# Editing an antibody Fv against a DUF6966 protein

The target is a DUF6966 domain-containing protein from Pectobacteriaceae.

Target sequence (residues cited without a prefix): MIKSVEIKEILSEMAFLLADCNVSDWSNILLRLHSYIDDDPQDAIYRILNLYGGMGSLNDLVLCKNGQILQAENDIFDELRTRLYELSVSH

Starting Fv (chains H: and L:, each numbered sequentially): VH: EVQLVQSGAEVKKPGASVKVSCKASGYTFTSNIIHWVRQAPGQGLEWIGGIVTNNDFHKYRRKFQGRVTMTADTSTSTVYMELSSLRSEDTAVYYCTRLRNGPSEPDRDYWGQGTLVTVSS VL: DVQVTQSPSSLSASVGDRVTITCRSSQSKSFLPRFYSYSWYLHKPGKAPQLLIYGASTLQSGVPDRFSGSGSGTDFTLTISSLQPEDFATYYCLQRTYSRPTFGQGTKVEIK

This is the structural model for those sequences.
Amino acid sequence: MIKSVEIKEILSEMAFLLADCNVSDWSNILLRLHSYIDDDPQDAIYRILNLYGGMGSLNDLVLCKNGQILQAENDIFDELRTRLYELSVSH
Amino acid sequence: EVQLVQSGAEVKKPGASVKVSCKASGYTFTSNIIHWVRQAPGQGLEWIGGIVTNNDFHKYRRKFQGRVTMTADTSTSTVYMELSSLRSEDTAVYYCTRLRNGPSEPDRDYWGQGTLVTVSS
Amino acid sequence: DVQVTQSPSSLSASVGDRVTITCRSSQSKSFLPRFYSYSWYLHKPGKAPQLLIYGASTLQSGVPDRFSGSGSGTDFTLTISSLQPEDFATYYCLQRTYSRPTFGQGTKVEIK
Repeated sequence: MIKSVEIKEILSEMAFLLADCNVSDWSNILLRLHSYIDDDPQDAIYRILNLYGGMGSLNDLVLCKNGQILQAENDIFDELRTRLYELSVSH
Repeated sequence: EVQLVQSGAEVKKPGASVKVSCKASGYTFTSNIIHWVRQAPGQGLEWIGGIVTNNDFHKYRRKFQGRVTMTADTSTSTVYMELSSLRSEDTAVYYCTRLRNGPSEPDRDYWGQGTLVTVSS
Repeated sequence: DVQVTQSPSSLSASVGDRVTITCRSSQSKSFLPRFYSYSWYLHKPGKAPQLLIYGASTLQSGVPDRFSGSGSGTDFTLTISSLQPEDFATYYCLQRTYSRPTFGQGTKVEIK
């Protein structure tokens, strides 16, 4: 209940950040999960956790613009995806 | 260069709706966040909501939930804010803006010129 | 929704005075506490708000260095070290994440 509210807030914050950094595909993935978690929280959490494995996963994502690494944005994104993972495994 | 140009002033009666446009240029419209902020006479700045322009995902301030709709039209690089069930206290100047979040991008705020909406009987 | 309160609501000061405005968030505990950022704005009638400070303490390019920001957590301060005639305006703090900007109620600074 409380964790679902926090998970949704983190998903929306990540999605806004990704959109601002021109990473629309990942932004859309997270927004679909933001919507889905109200329908089926346990399956949504399972799908969130599946984003963290493998090559090209959420953990591999580095935010860039015009060939430059966006250091401040990546620092924020690292904290958000770490918190999302922590909440998801403890749910 | 980034430029936000809003539609002109509107006069509405209570109970009507208003739709304000905000046309953007000078950046990739589909990957940006546009916020709407208003100022009523004698009042402070008030955030209404924001929209992710590439997928129409939005967040609205709770006060406006159910009365505001934000949409984006990527073909015209235009964001819209529609406010329904207008009341006299909705009289305000409405701004669209792309706010600076950090040091990297955008390197400054961008604000539309403002749109005066007057609600009078 | 988070509440953001500025103090004072208005003040009168003379040219050359040091002016301090504070901003306080009602969020004492948040599931996003590290992601809040604070900005300060100057607003004059008929003009769009002007960004002065972002990231709590970083001066926007082109803004005079008499403006400074400080603070952490829920308490943030804008300081004008030596008030100038062009500085009479209403000042706003903004608590923000990428998805949720929240303005304080404003502080009107009037020159005596």

Nothing here is measured; every structure and outcome is a prediction.

## L:F35Y/L:S99G

Following L:F35Y/L:S99G, predicted binding is far worse than for the starting design. L:Phe35 originally rests against Glu79 and Leu80, while L:Ser99 touches Phe16 and hydrogen-bonds to Glu13 through both backbone and side chain. Glycine removes that hydroxyl and tyrosine adds one near a leucine. Either could hurt, but the mutant cannot be placed reliably.

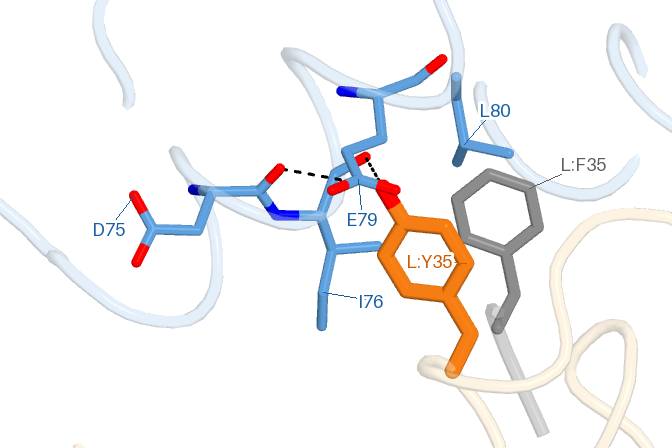
L:F35Y near Glu79 and Leu80, with the old side chain gray, the new one orange and target residues blue. These views use one predicted model apiece and draw its polar contacts as dashes; the discussion ignores those that don't recur across predictions.

## H:F57Y

Applied to the starting design, H:F57Y is predicted to be highly detrimental. H:Phe57 sits among Ser12, Phe16, Leu31 and His34, whereas the tyrosine mutant finds no dependable binding mode. This partly hydrophobic site probably has little room for a hydroxyl.

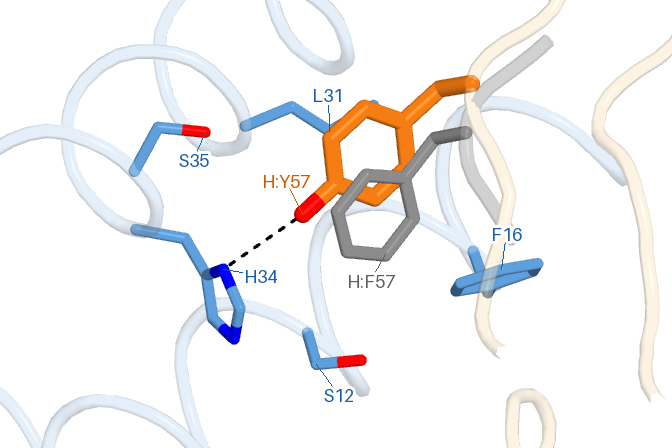
H:F57Y among Ser12, Phe16, Leu31 and His34.

## H:R98Y/L:Y98R

In the H:R98Y/L:Y98R mutant, the modelled interaction weakens. The swap removes the salt bridge from H:Arg98 to Asp20, along with the L:Tyr98 ring that covers Glu13, Phe16, Leu17 and Asp20. Either loss could matter, and the new contacts are too uncertain to read.

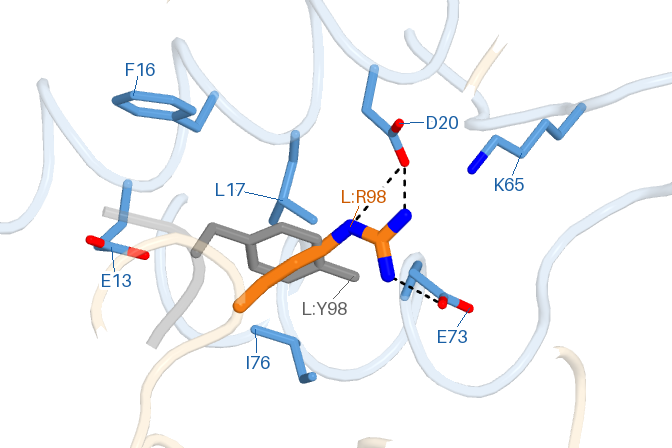
L:Y98R beside Glu13, Phe16, Leu17 and Asp20.

## H:G102S/L:S37T

Following H:G102S/L:S37T, the target is expected to be bound better, and this mutant becomes the incumbent. H:Ser102 hydrogen-bonds to Glu73, where glycine had no lasting contact. Nearby, H:Asn101 settles against Asp20, and H:Arg98 no longer lies close to the like-charged Lys65. L:37 has no steady target contact before or after, so the serine is the likelier contributor, though it is not tested alone.

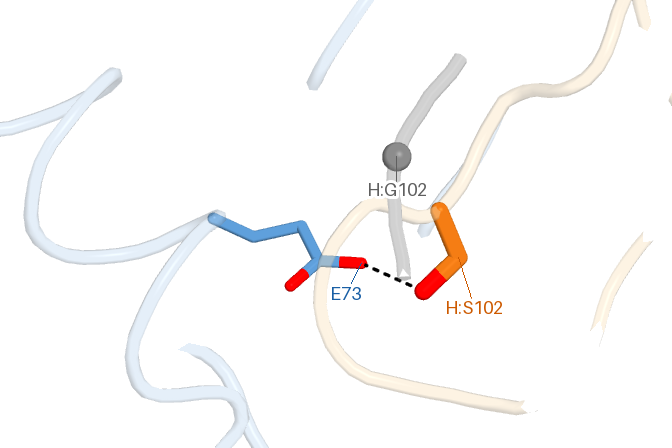
H:G102S beside Glu73.

## H:E105Q/L:F31Y/L:R34Q/L:S99N

Applied to the incumbent, H:E105Q/L:F31Y/L:R34Q/L:S99N is predicted to harm binding severely. The glutamines remove the salt bridges from H:Glu105 to Lys65 and from L:Arg34 to Glu79, and L:Asn99 bonds to Ser12 instead of Glu13. The Fv shifts, and H:Lys59 loses its bridge to Glu9. A new hydrogen bond from L:Tyr31 to Glu9 apparently cannot compensate.

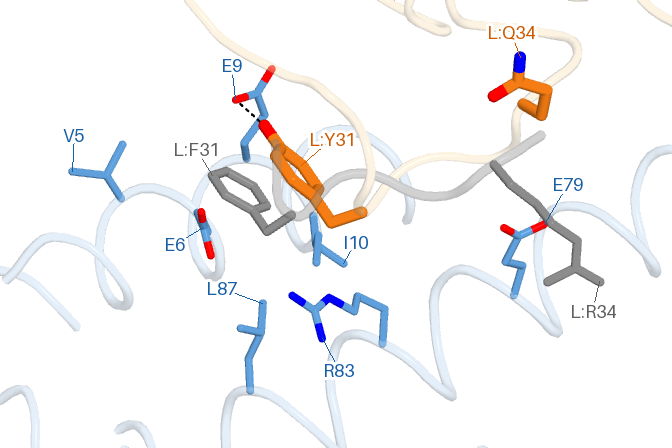
L:F31Y/L:R34Q with Glu6, Glu9, Ile10 and Glu79.

## H:S31D

In the H:S31D mutant, the computed interaction is weaker. Serine only grazes Asp20, while aspartate meets Asn22 and hydrogen-bonds to Ser24. However, H:Ile33 leaves Asp20 and H:Glu105 loses its bridge to Lys65, suggesting that the local gain costs fit elsewhere.

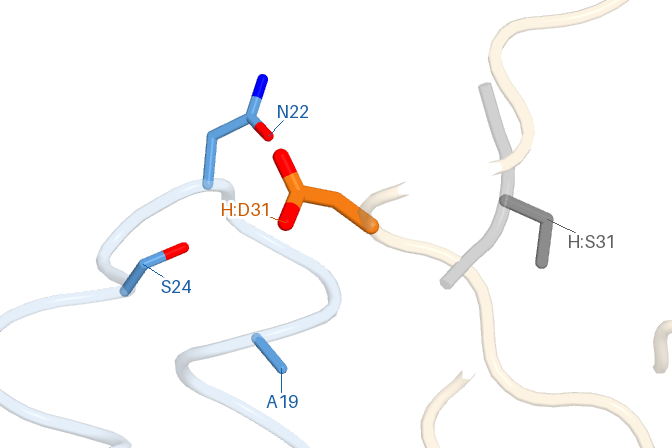
H:S31D near Ala19, Asn22 and Ser24, with the old binder overlaid on the new pose.

## H:P103V/L:T97K

Following H:P103V/L:T97K, predicted binding falls below the incumbent's. H:Pro103 lies against Ala72 and Glu73, but valine only brushes Glu73. L:97 hardly reaches Glu13 with either side chain. The H:Glu105 bridge to Lys65 and the L:Pro33 contact with Glu79 also go, perhaps because the loops sit differently.

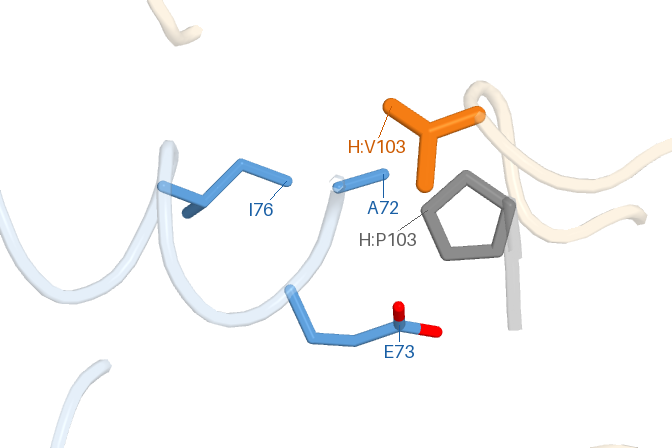
H:P103V near Ala72, Glu73 and Ile76.

## H:S102R/L:F31M/L:R34K/L:T97N

Applied together, H:S102R/L:F31M/L:R34K/L:T97N is predicted to be detrimental. Locally the chemistry looks attractive: H:Arg102 trades a hydrogen bond for salt bridges to Asp20 and Glu73, L:Asn97 bonds to Glu13, L:Met31 keeps Glu6, and L:Lys34 keeps Glu79. Yet H:Lys59 loses its Glu9 bridge and Ser12 packing, and H:Asn101 its packing against Asp20, which may outweigh the gains.

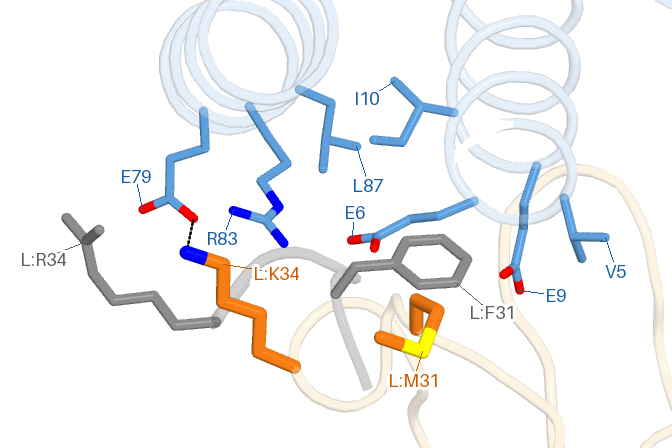
L:F31M/L:R34K with Glu6, Glu9, Ile10 and Glu79.

## H:N55R/L:S99V

In the H:N55R/L:S99V mutant, the modelled interaction is much weaker. H:Arg55 bonds to Ser24, whereas asparagine bonded to Asn28. L:Val99 retains the backbone bond to Glu13 but has no hydroxyl to offer it, and H:Lys59 again loses its Glu9 bridge. Disruption of this polar network is a plausible cause, though neither edit is isolated.

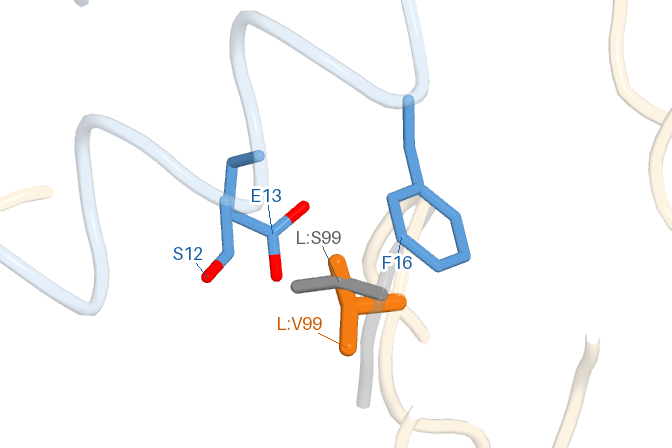
L:S99V against Ser12, Glu13 and Phe16.

## H:V52I

Following H:V52I, predicted binding improves, and the edit is carried forward. Both side chains contact Phe16 and Ala19, so the extra methylene presumably fills this hydrophobic patch more snugly. The gain comes despite loss of the H:Glu105 bridge to Lys65, which suggests that this pair is dispensable.

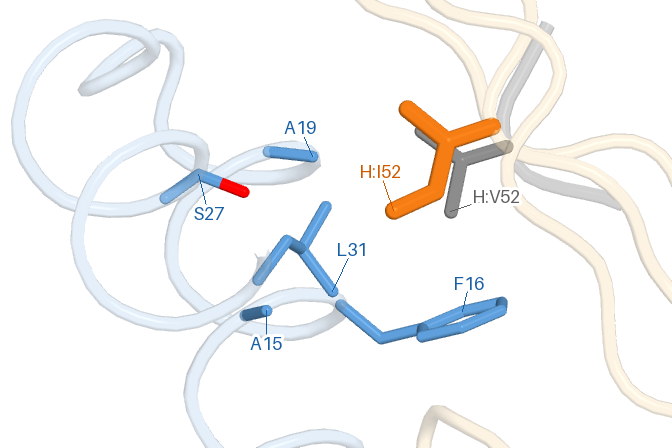
H:V52I beside Phe16 and Ala19.

## L:S99T/L:R100N

Applied to the new incumbent, L:S99T/L:R100N is predicted to impair binding. Threonine preserves the serine's bonds to Glu13, but L:Asn100 gives up the arginine's salt bridge to Glu9. H:Lys59 also loses its bonds to Glu9 and Ser12. Depriving Glu9 of these positive partners is the likeliest explanation.

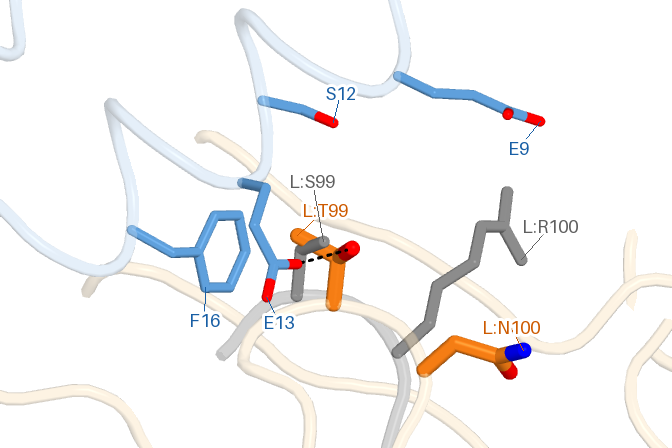
L:S99T/L:R100N with Glu9, Ser12, Glu13 and Phe16.

## H:S104Y

In the H:S104Y mutant, predicted binding is about the same, so the incumbent stays. Serine skims Leu70 and Glu73, while tyrosine leans on Gln68 and Leu70. H:Glu105 regains Lys65, but H:Pro103 loses its packing against Glu73, and these changes may simply cancel.

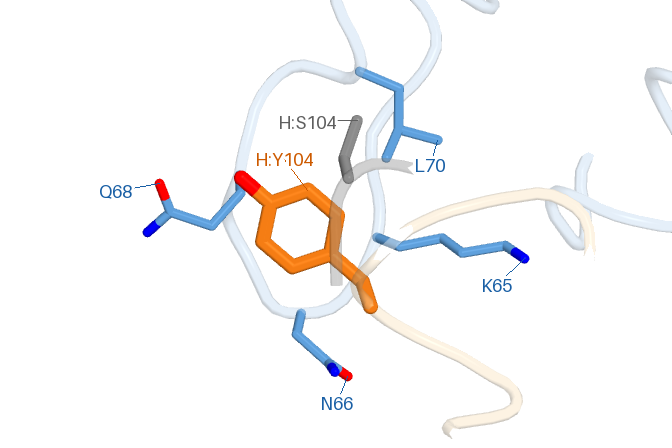
H:S104Y near Gln68 and Leu70, with the old binder overlaid on the new pose.

## L:F35R

Following L:F35R, the target is expected to be bound better, making this the incumbent. Phenylalanine merely lies against Glu79. Arginine contacts both Asp75 and Glu79 and forms a salt bridge with the latter, so its charge seems to suit this acidic patch. H:Ile33 also picks up Ala19.

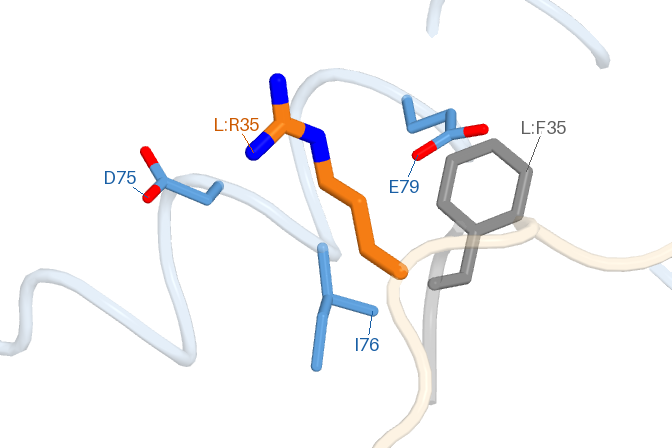
L:F35R near Asp75, Ile76 and Glu79, with the old binder overlaid on the new pose.

## H:N101S

Applied to this binder, H:N101S is predicted to be roughly neutral and is not kept. Serine loses the asparagine's packing against Asp20 but still hydrogen-bonds to it, which may be all this position needs.

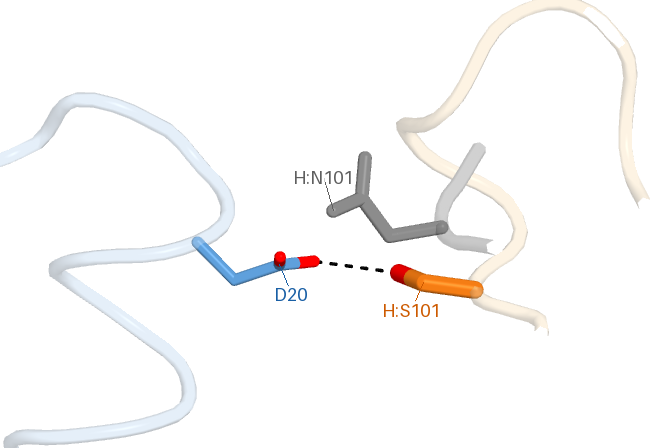
H:N101S beside Asp20.

## H:N54E/H:P103G/L:R35F/L:T97K

In the H:N54E/H:P103G/L:R35F/L:T97K mutant, the computed interaction strengthens, and all four edits are kept. H:Glu54 maintains the hydrogen bond to Ser24, H:Gly103 drops faint contacts with Leu70 and Glu73, and L:Lys97, like threonine, scarcely meets Glu13. Reverting to L:Phe35 even sacrifices the Glu79 salt bridge. These contacts do not explain the gain, and no single edit can take credit.

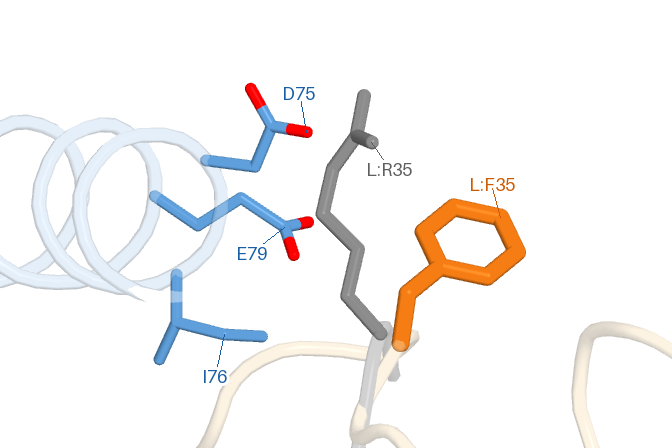
L:R35F near Asp75, Ile76 and Glu79.

## H:S104G

Following H:S104G, predicted binding is worse, and the incumbent stands. Neither residue contacts the target steadily, and L:Phe35 actually gains packing against Glu79, so the contacts offer no explanation. A second consecutive glycine may leave the loop too flexible.

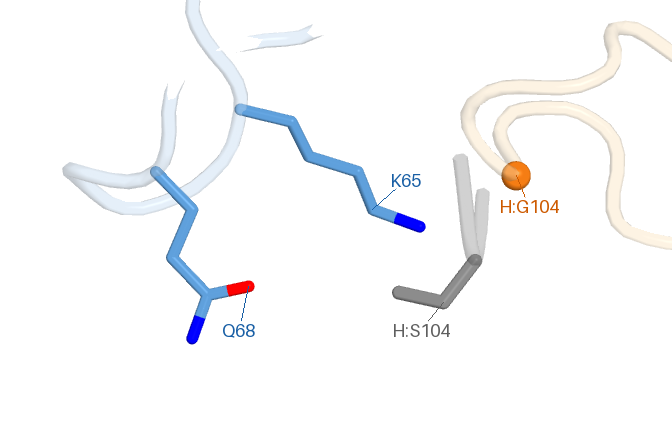
H:S104G near Lys65 and Gln68.

## The final design and what the target favors

The best design carries H:V52I/H:N54E/H:G102S/H:P103G/L:S37T/L:T97K. Its interface is modelled with confidence, and it is predicted to bind far better than the start.

Final sequence: VH: EVQLVQSGAEVKKPGASVKVSCKASGYTFTSNIIHWVRQAPGQGLEWIGGIITENDFHKYRRKFQGRVTMTADTSTSTVYMELSSLRSEDTAVYYCTRLRNSGSEPDRDYWGQGTLVTVSS VL: DVQVTQSPSSLSASVGDRVTITCRSSQSKSFLPRFYTYSWYLHKPGKAPQLLIYGASTLQSGVPDRFSGSGSGTDFTLTISSLQPEDFATYYCLQRKYSRPTFGQGTKVEIK

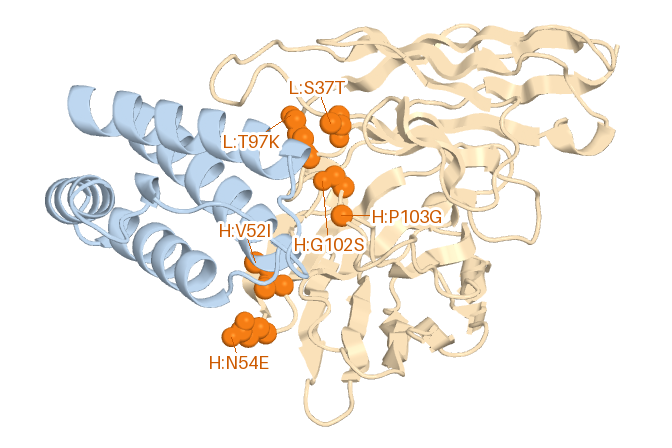
The final complex, with the target pale blue, the binder pale orange and side chains that differ from the start as orange spheres.

The predictions favor hydrophobic packing around the target's helical Phe16, supplied by H:Ile33, H:Ile52, H:Phe57 and L:Tyr98. Isoleucine is preferred to valine at H:52, and phenylalanine strongly to tyrosine at H:57.

Around that core, they favor cations and hydrogen-bond donors facing the target's acids: H:Lys59 and L:Arg100 for Glu9, L:Tyr36 and L:Ser99 for Glu13, L:Arg96 for Asp20, and H:Ser102 for Glu73. H:101 accepts asparagine or serine. Arginine at L:35 helps as a single edit, although the best design does without it.

The predictions argue against aspartate at H:31, glycine at H:104 beside H:Gly103, and disturbing the network around Glu9 and Glu13. Every mutant that replaces L:Ser99 or breaks the H:Lys59 bridge fares worse, though each carries several edits. New contacts appear to be a poor trade when they displace these.